The binder covers a largely helical surface on a DUF3791 domain-containing protein from Adlercreutzia, where acidic side chains lie alongside aliphatic and aromatic ones. The binder is a nanobody (VHH), which reaches this surface with its CDR1, CDR2 and CDR3 loops.

Target sequence, possibly one domain of the protein: MGFDEEAVTDEQREACAVVVMRTMLEDWCDDTGAPFDDALDAFASSRTYELLFDFSSRQWAEGPDNLRFVWEQEKKNG

Starting nanobody: QVQLQESGGGLVQPGGSLRLSCAASGRIFSILAMSWFRQAPGKEREFVATAGVFGGNTFYADSVQGRFTVSRDNAKNTVYLQMNSLKPEDTAVYYCAIGFFGRSEDDYDYWGQGTQVTVSS

Computed backbone of the complex, before any changes:
């Protein structure tokens, strides 16, 4: 059964986005050795961060691995 | 370390309005939720409202929906609570909190010392 977006509130979307962000950053920090606060500050300056909290993007529903892929593509482009 | 300073509390009659402010220090506040909680005498601290991380997302306890408005100014690292149509039941110490996101005290890492709001005829 897929994720039912019609049953989800904006509050639940915000909560999901926060969990996705935290999980992605923890994993990224484990992989890279970066301190979490530095990673958080870097991510908060990114367009991927803006996309995550724009609920029309549906990025909040795609999970931390997808979020990381999008962020890493942003870094390559620029 | 994060520092939070609430202001704007006071004594007001039922039906009146107050505007609370909470100024925060630190660079990472633009990426954290800024929320208001309150605690009436003899009661547990309860969630009031959250200004979410980005895009102006806001969330409210059912008891204040439609009467209170939360907003934030990220340039000033400040969250505001506009309280209209105040009722005696709104009497409490109001606390500003910063953290990731949620309705529980445990979702928030930093807390102010509180500002008293008293609604009394």

All structures and outcomes here are computed, and none comes from an experiment. Residues are numbered sequentially along each chain, without an antibody numbering scheme. Each round mutates the working design, the best nanobody so far, and is compared with it.

## Round 1: F100W

What happens when F100 in the binder's CDR3 is enlarged to tryptophan?

Result: F100W is predicted to improve binding and enters the working design. Phenylalanine lies against target V18, M21, R22 and F36. Tryptophan keeps these partners and also reaches L40, so its larger ring probably covers this mostly hydrophobic patch more fully.

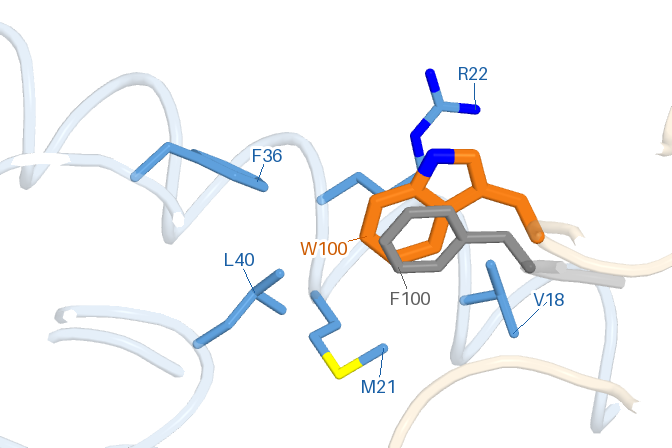
F100W beside target V18, M21, R22, F36 and L40, with the old side chain gray, the new one orange and target residues blue. Here and below, any dashes link polar atoms that lie close in one sampled model; some don't hold up in repeat predictions, and the text doesn't count them.

## Round 2: F101L

How does leucine compare with phenylalanine at the next CDR3 position?

Result: The F101L variant is predicted to bind worse, so F101 stays. The ring rests on target E11, E14 and A15, whereas leucine meets only E14 and A15. Binder R103 also stops packing against E11. A broad ring may suit this stretch of helix better than a branched chain.

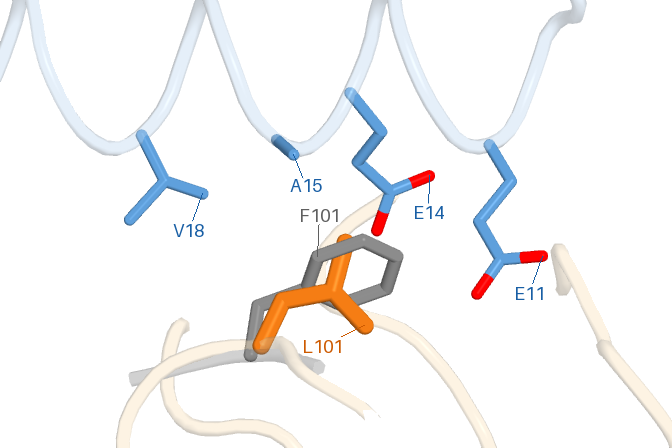
F101L with target E11, E14, A15 and V18.

## Round 3: V53N

What follows when V53 in CDR2 becomes a polar asparagine?

Result: V53N is predicted to improve binding greatly and is carried forward. Both residues make backbone hydrogen bonds to target E14 and Y49 and touch F53. Asparagine gives up valine's packing on Y49 and settles against E14 and V18. An amide may be more comfortable beside acidic E14, though the contacts do not explain so large a gain.

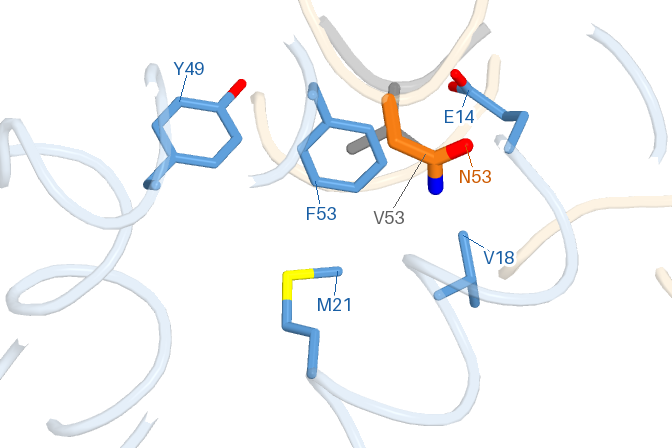
V53N with target E14, V18, M21, Y49 and F53.

## Round 4: I31M, N53V and F101L

What is the combined effect of I31M in CDR1, N53V in CDR2 and F101L in CDR3?

Result: This variant is predicted to bind far worse and is dropped. I31 nestles among target M21, F43, A44 and Y49, while methionine meets only L40. V53 lacks the backbone hydrogen bond to target Y49, and L101 loses target E11 and V18. Earlier rounds disfavor both V53 and L101, so the cost of M31 itself is unknown.

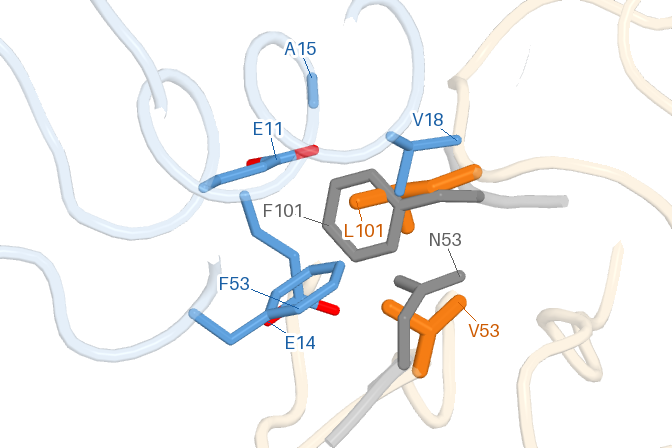
N53V and F101L with target E11, E14, A15, V18 and F53.

## Round 5: N57R

What does a positive charge at CDR2 position 57 do?

Result: N57R is predicted to impair binding, and asparagine remains. Arginine turns a hydrogen bond with target E14 into a salt bridge, keeps the bond to the backbone of target F53 and adds packing on F55. Meanwhile, binder N53 loses its packing on E14. These contacts look favorable overall and leave the decline unexplained.

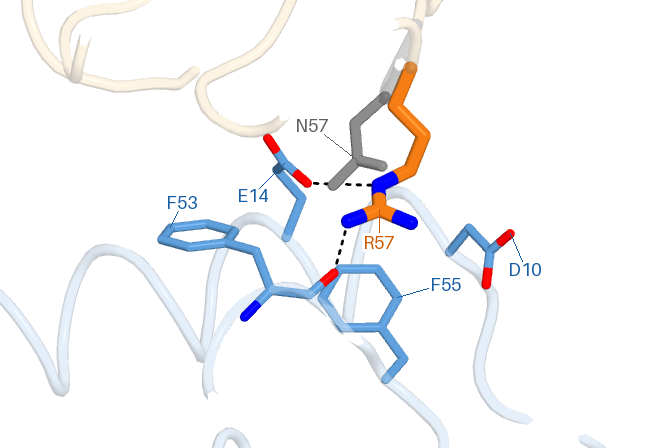
N57R with target D10, E14, F53 and F55.

## Round 6: I31F

How does an aromatic ring fare in place of I31 in CDR1?

Result: Predicted binding is far worse with I31F, which is discarded. Phenylalanine retains target A44 and Y49 but exchanges M21 and F43 for L40. Binder R27 also loses a salt bridge to target D37. The ring may be too bulky to sit where isoleucine does.

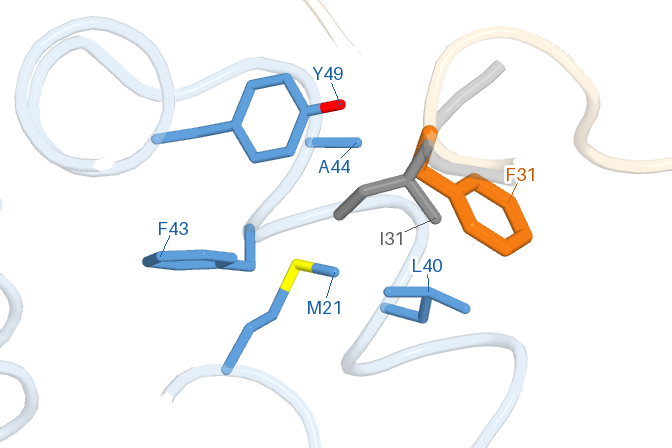
I31F with target M21, L40, F43, A44 and Y49.

## Round 7: F101A

What happens when binder F101 is trimmed to alanine?

Result: F101A is predicted to impair binding severely, so the ring stays. Phenylalanine spans target E11, E14, A15 and V18, a surface that a methyl group could hardly cover. The variant cannot be placed reliably on the target, so its own contacts are unknown.

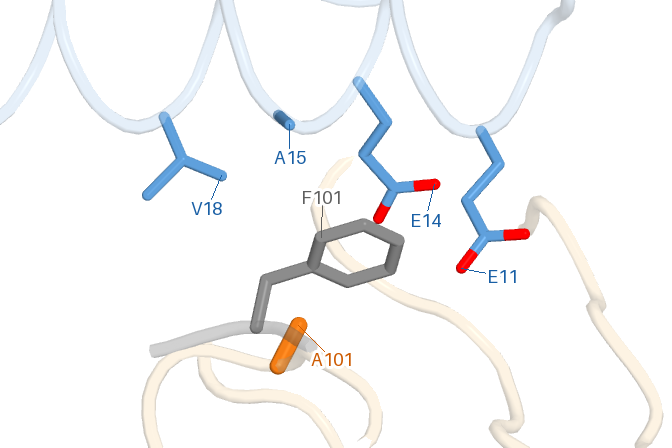
F101A with target E11, E14, A15 and V18.

## Round 8: F101H

And what if binder position 101 holds histidine, a smaller, polar ring?

Result: The F101H variant is predicted to bind much worse and is set aside. Histidine gains a hydrogen bond to the backbone of target E11 and still touches E14 and A15, but no longer packs against E11 or V18. The new bond apparently cannot replace that nonpolar coverage.

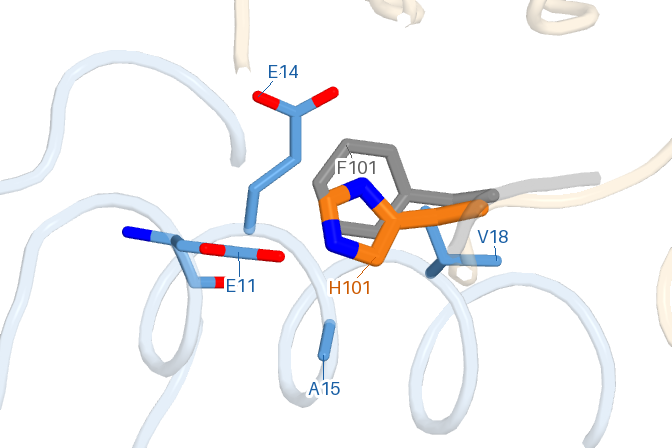
F101H with target E11, E14, A15 and V18.

## Round 9: F29Y

What comes of adding a hydroxyl to F29 in CDR1?

Result: A large loss in predicted binding follows F29Y, and F29 is kept. Phenylalanine lies across target D37, L40 and D41. Tyrosine forms a hydrogen bond to D37 and still packs there and on L40, but loses D41. Accommodating the hydroxyl may pull the ring from a better position.

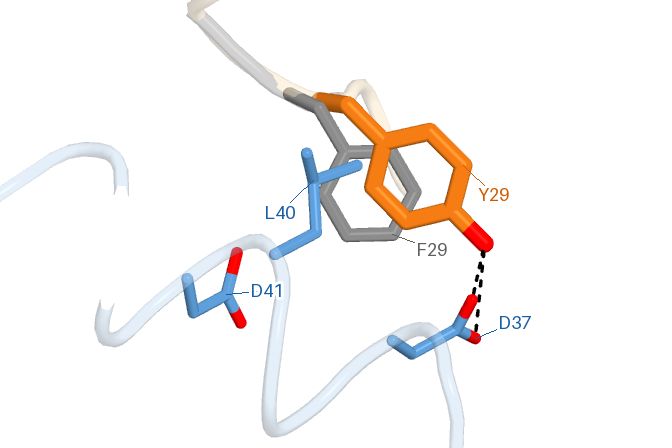
F29Y with target D37, L40 and D41.

## Round 10: W100Y

How does tyrosine compare with tryptophan at CDR3 position 100?

Result: W100Y is predicted to impair binding sharply, so tryptophan remains. Tyrosine holds on to target V18 and R22 but loses M21, F36 and L40, and neighboring binder F101 loses V18. Since even phenylalanine reaches M21 and F36, the polar hydroxyl may matter as well as ring size.

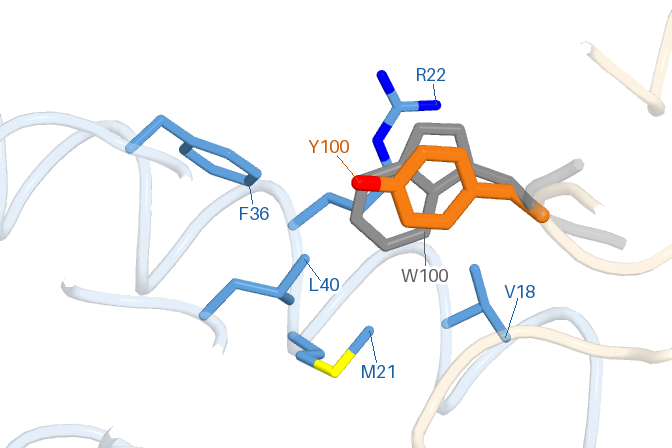
W100Y with target V18, M21, R22, F36 and L40.

## Round 11: F59W

What happens when F59 in CDR2 grows into tryptophan?

Result: With F59W the nanobody is predicted to bind better, and it becomes the working design. Both rings lie on target D10, E11 and E14, and binder R27 loses a salt bridge to target D37. The broader indole may cover the acidic side chains' carbon atoms better, but no new contact accounts for the gain.

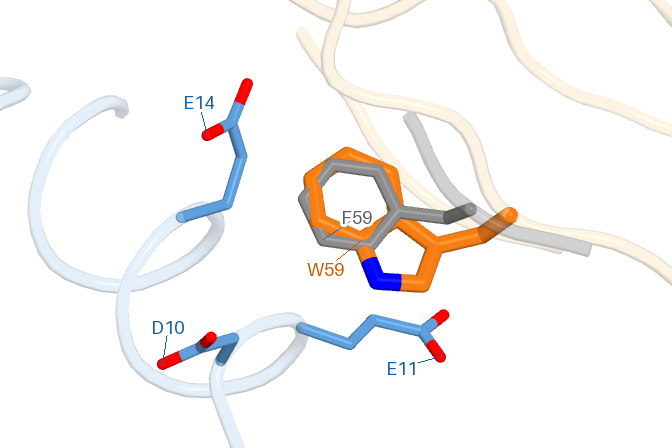
F59W with target D10, E11 and E14.

## Round 12: F101Y

What is the effect of tyrosine, phenylalanine's closest relative, at binder position 101?

Result: F101Y is predicted to bind far worse and is not retained. No dependable binding arrangement emerges to compare with phenylalanine's seat on target E11, E14, A15 and V18. Taken with leucine, alanine and histidine, this suggests a site that needs both the shape and the nonpolar character of a phenyl ring.

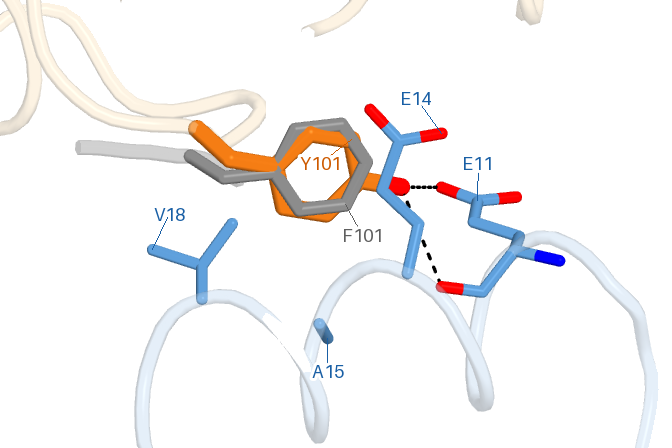
F101Y with target E11, E14, A15 and V18.

## Round 13: F54G

What happens when CDR2 position 54 loses its side chain altogether?

Result: F54G leaves predicted binding about the same, and the working design keeps phenylalanine. The ring rests against target Y49, E50 and F53, while glycine only grazes E14, Y49 and F53. Either that packing contributes little or glycine's backbone freedom makes up for it.

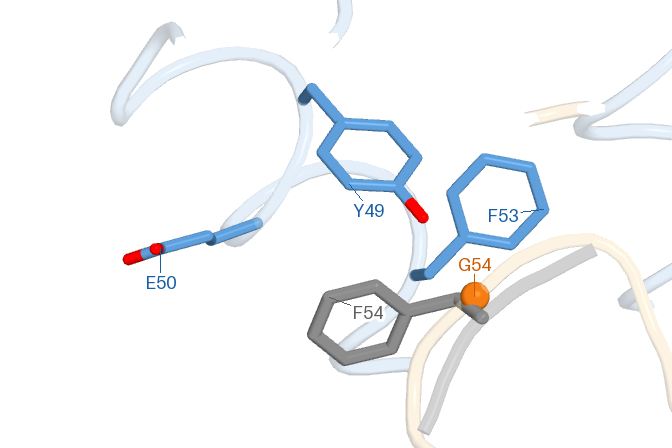
F54G with target Y49, E50 and F53.

## Round 14: N57R

How does N57R fare now that the binder carries W59 nearby?

Result: Predicted binding is essentially unchanged, so N57 stays. Arginine again replaces the hydrogen bond to target E14 with a salt bridge, and engages the F53 backbone and F55. Binder N53 gains a hydrogen bond to target Y49 but loses its hold on E14 and V18. The gains and losses may cancel.

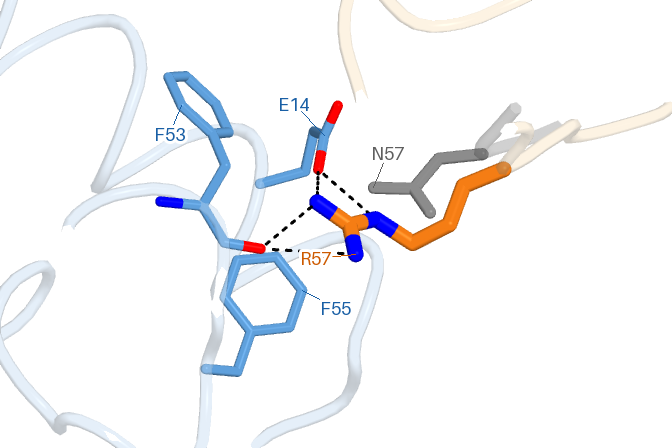
N57R with target E14, F53 and F55.

## Round 15: R103P

What follows from exchanging R103 in CDR3 for proline?

Result: R103P is predicted to impair binding heavily and is dropped. Arginine forms a salt bridge with target E11, whereas proline makes no lasting contact with the target. The missing charge is a likely cause, although proline's rigid backbone could also distort the loop.

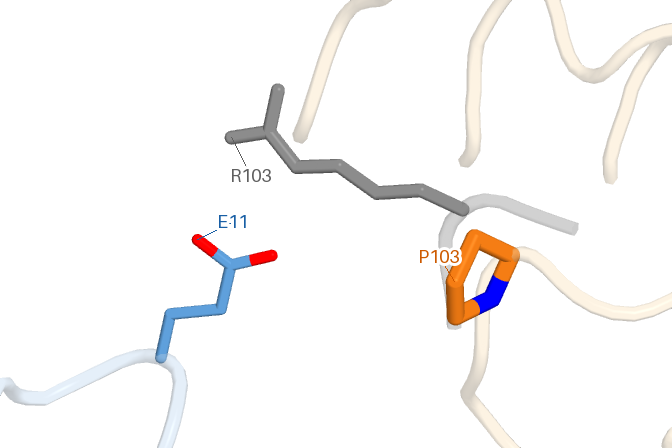
R103P with target E11.

## Round 16: R27Y

What happens when R27 in CDR1 trades its charge for an aromatic ring?

Result: The R27Y variant is predicted to bind much worse, so arginine remains. R27 lies against target D37 and forms salt bridges with D38 and D41. Neutral tyrosine cannot pair with these charges, which may be why the model finds no convincing placement for the variant.

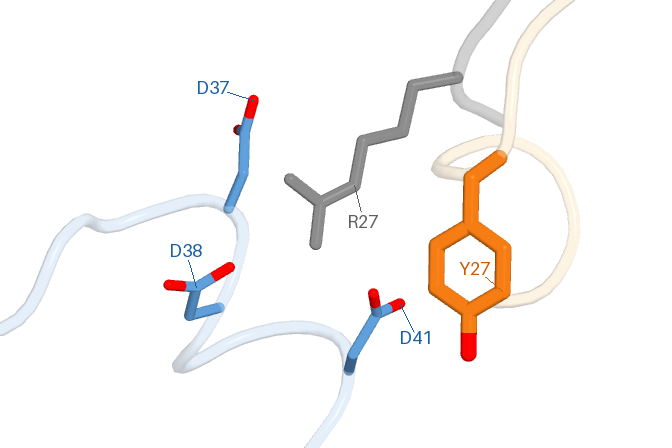
R27Y, laid onto the earlier design's pose, with target D37, D38 and D41.

## Round 17: I31L, F54G and N57R

What do I31L in CDR1 and F54G and N57R in CDR2 do together?

Result: The combination is predicted to improve binding, and all three mutations are adopted. Leucine keeps isoleucine's contacts with target M21, A44 and Y49 and adds L40. Glycine gives up the ring's packing on target Y49, E50 and F53 but makes a backbone hydrogen bond to E14. Arginine forms its E14 salt bridge and engages target F53 and F55. Neither CDR2 mutation helps alone and I31L is never tried alone, so the gain could come from leucine or from cooperation among them.

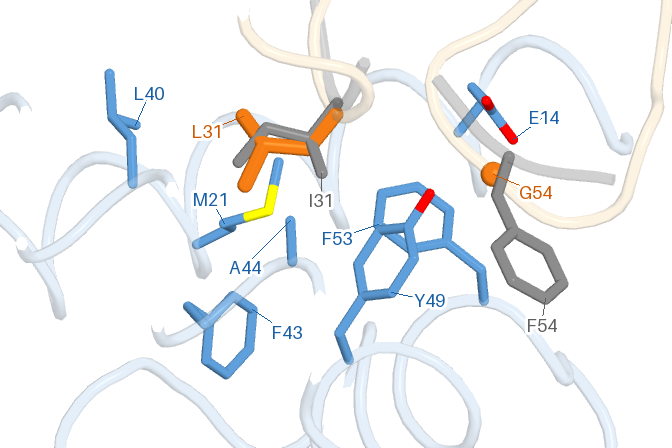
I31L and F54G with target E14, M21, L40, F43, A44, Y49 and F53.

## Round 18: F29E, G54E and F101Y

How does the binder respond to F29E in CDR1, G54E in CDR2 and F101Y in CDR3?

Result: Predicted binding falls steeply, and the working design stands. The variant has no trustworthy pose. The glutamates could be repelled, since F29 sits by target D37 and D41 and G54 bonds to target E14. However, F101Y is very damaging on its own, so their share is unknown.

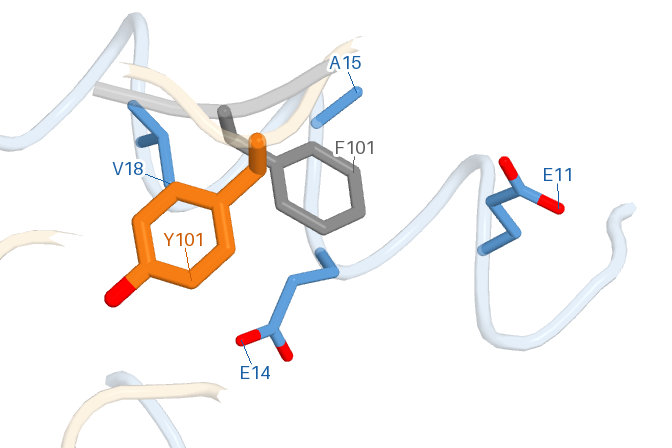
F101Y, laid onto the earlier design's pose, with target E11, E14, A15 and V18.

## The final design

The best design comes from round 17 and carries I31L, V53N, F54G, N57R, F59W and F100W. It is predicted to bind far better than the starting nanobody, with a confidently modelled interface.

Final nanobody: QVQLQESGGGLVQPGGSLRLSCAASGRIFSLLAMSWFRQAPGKEREFVATAGNGGGRTWYADSVQGRFTVSRDNAKNTVYLQMNSLKPEDTAVYYCAIGWFGRSEDDYDYWGQGTQVTVSS

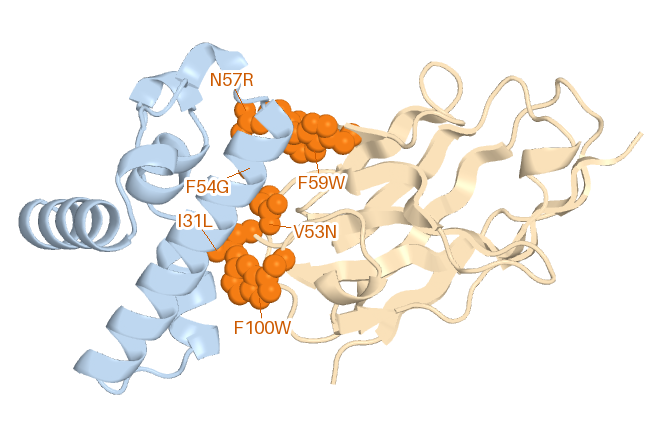
The final complex, with the target pale blue, the binder pale orange and side chains that differ from the start as orange spheres.

## What this target wants

The predictions favor close-fitting hydrophobic side chains. Binder position 100 does best with tryptophan over target V18, M21, R22, F36 and L40, and position 101 with phenylalanine along target E11, E14, A15 and V18. In CDR1, they favor phenylalanine at 29 against target D37, L40 and D41, and leucine or isoleucine at 31 by target M21, A44 and Y49.

For the acidic patches, they favor binder R27 opposite target D38 and D41, binder R103 opposite target E11, and binder W59 across target D10, E11 and E14. Near target E14, asparagine is strongly preferred to valine at binder position 53. Binder G54 and R57 are part of a gain only together with L31.

The predictions argue against tyrosine at binder positions 29, 100 and 101, smaller residues at 101, phenylalanine at 31, and giving up R27 or R103. An added hydrogen bond or salt bridge is no guarantee of better predicted binding, especially when packing is lost with it.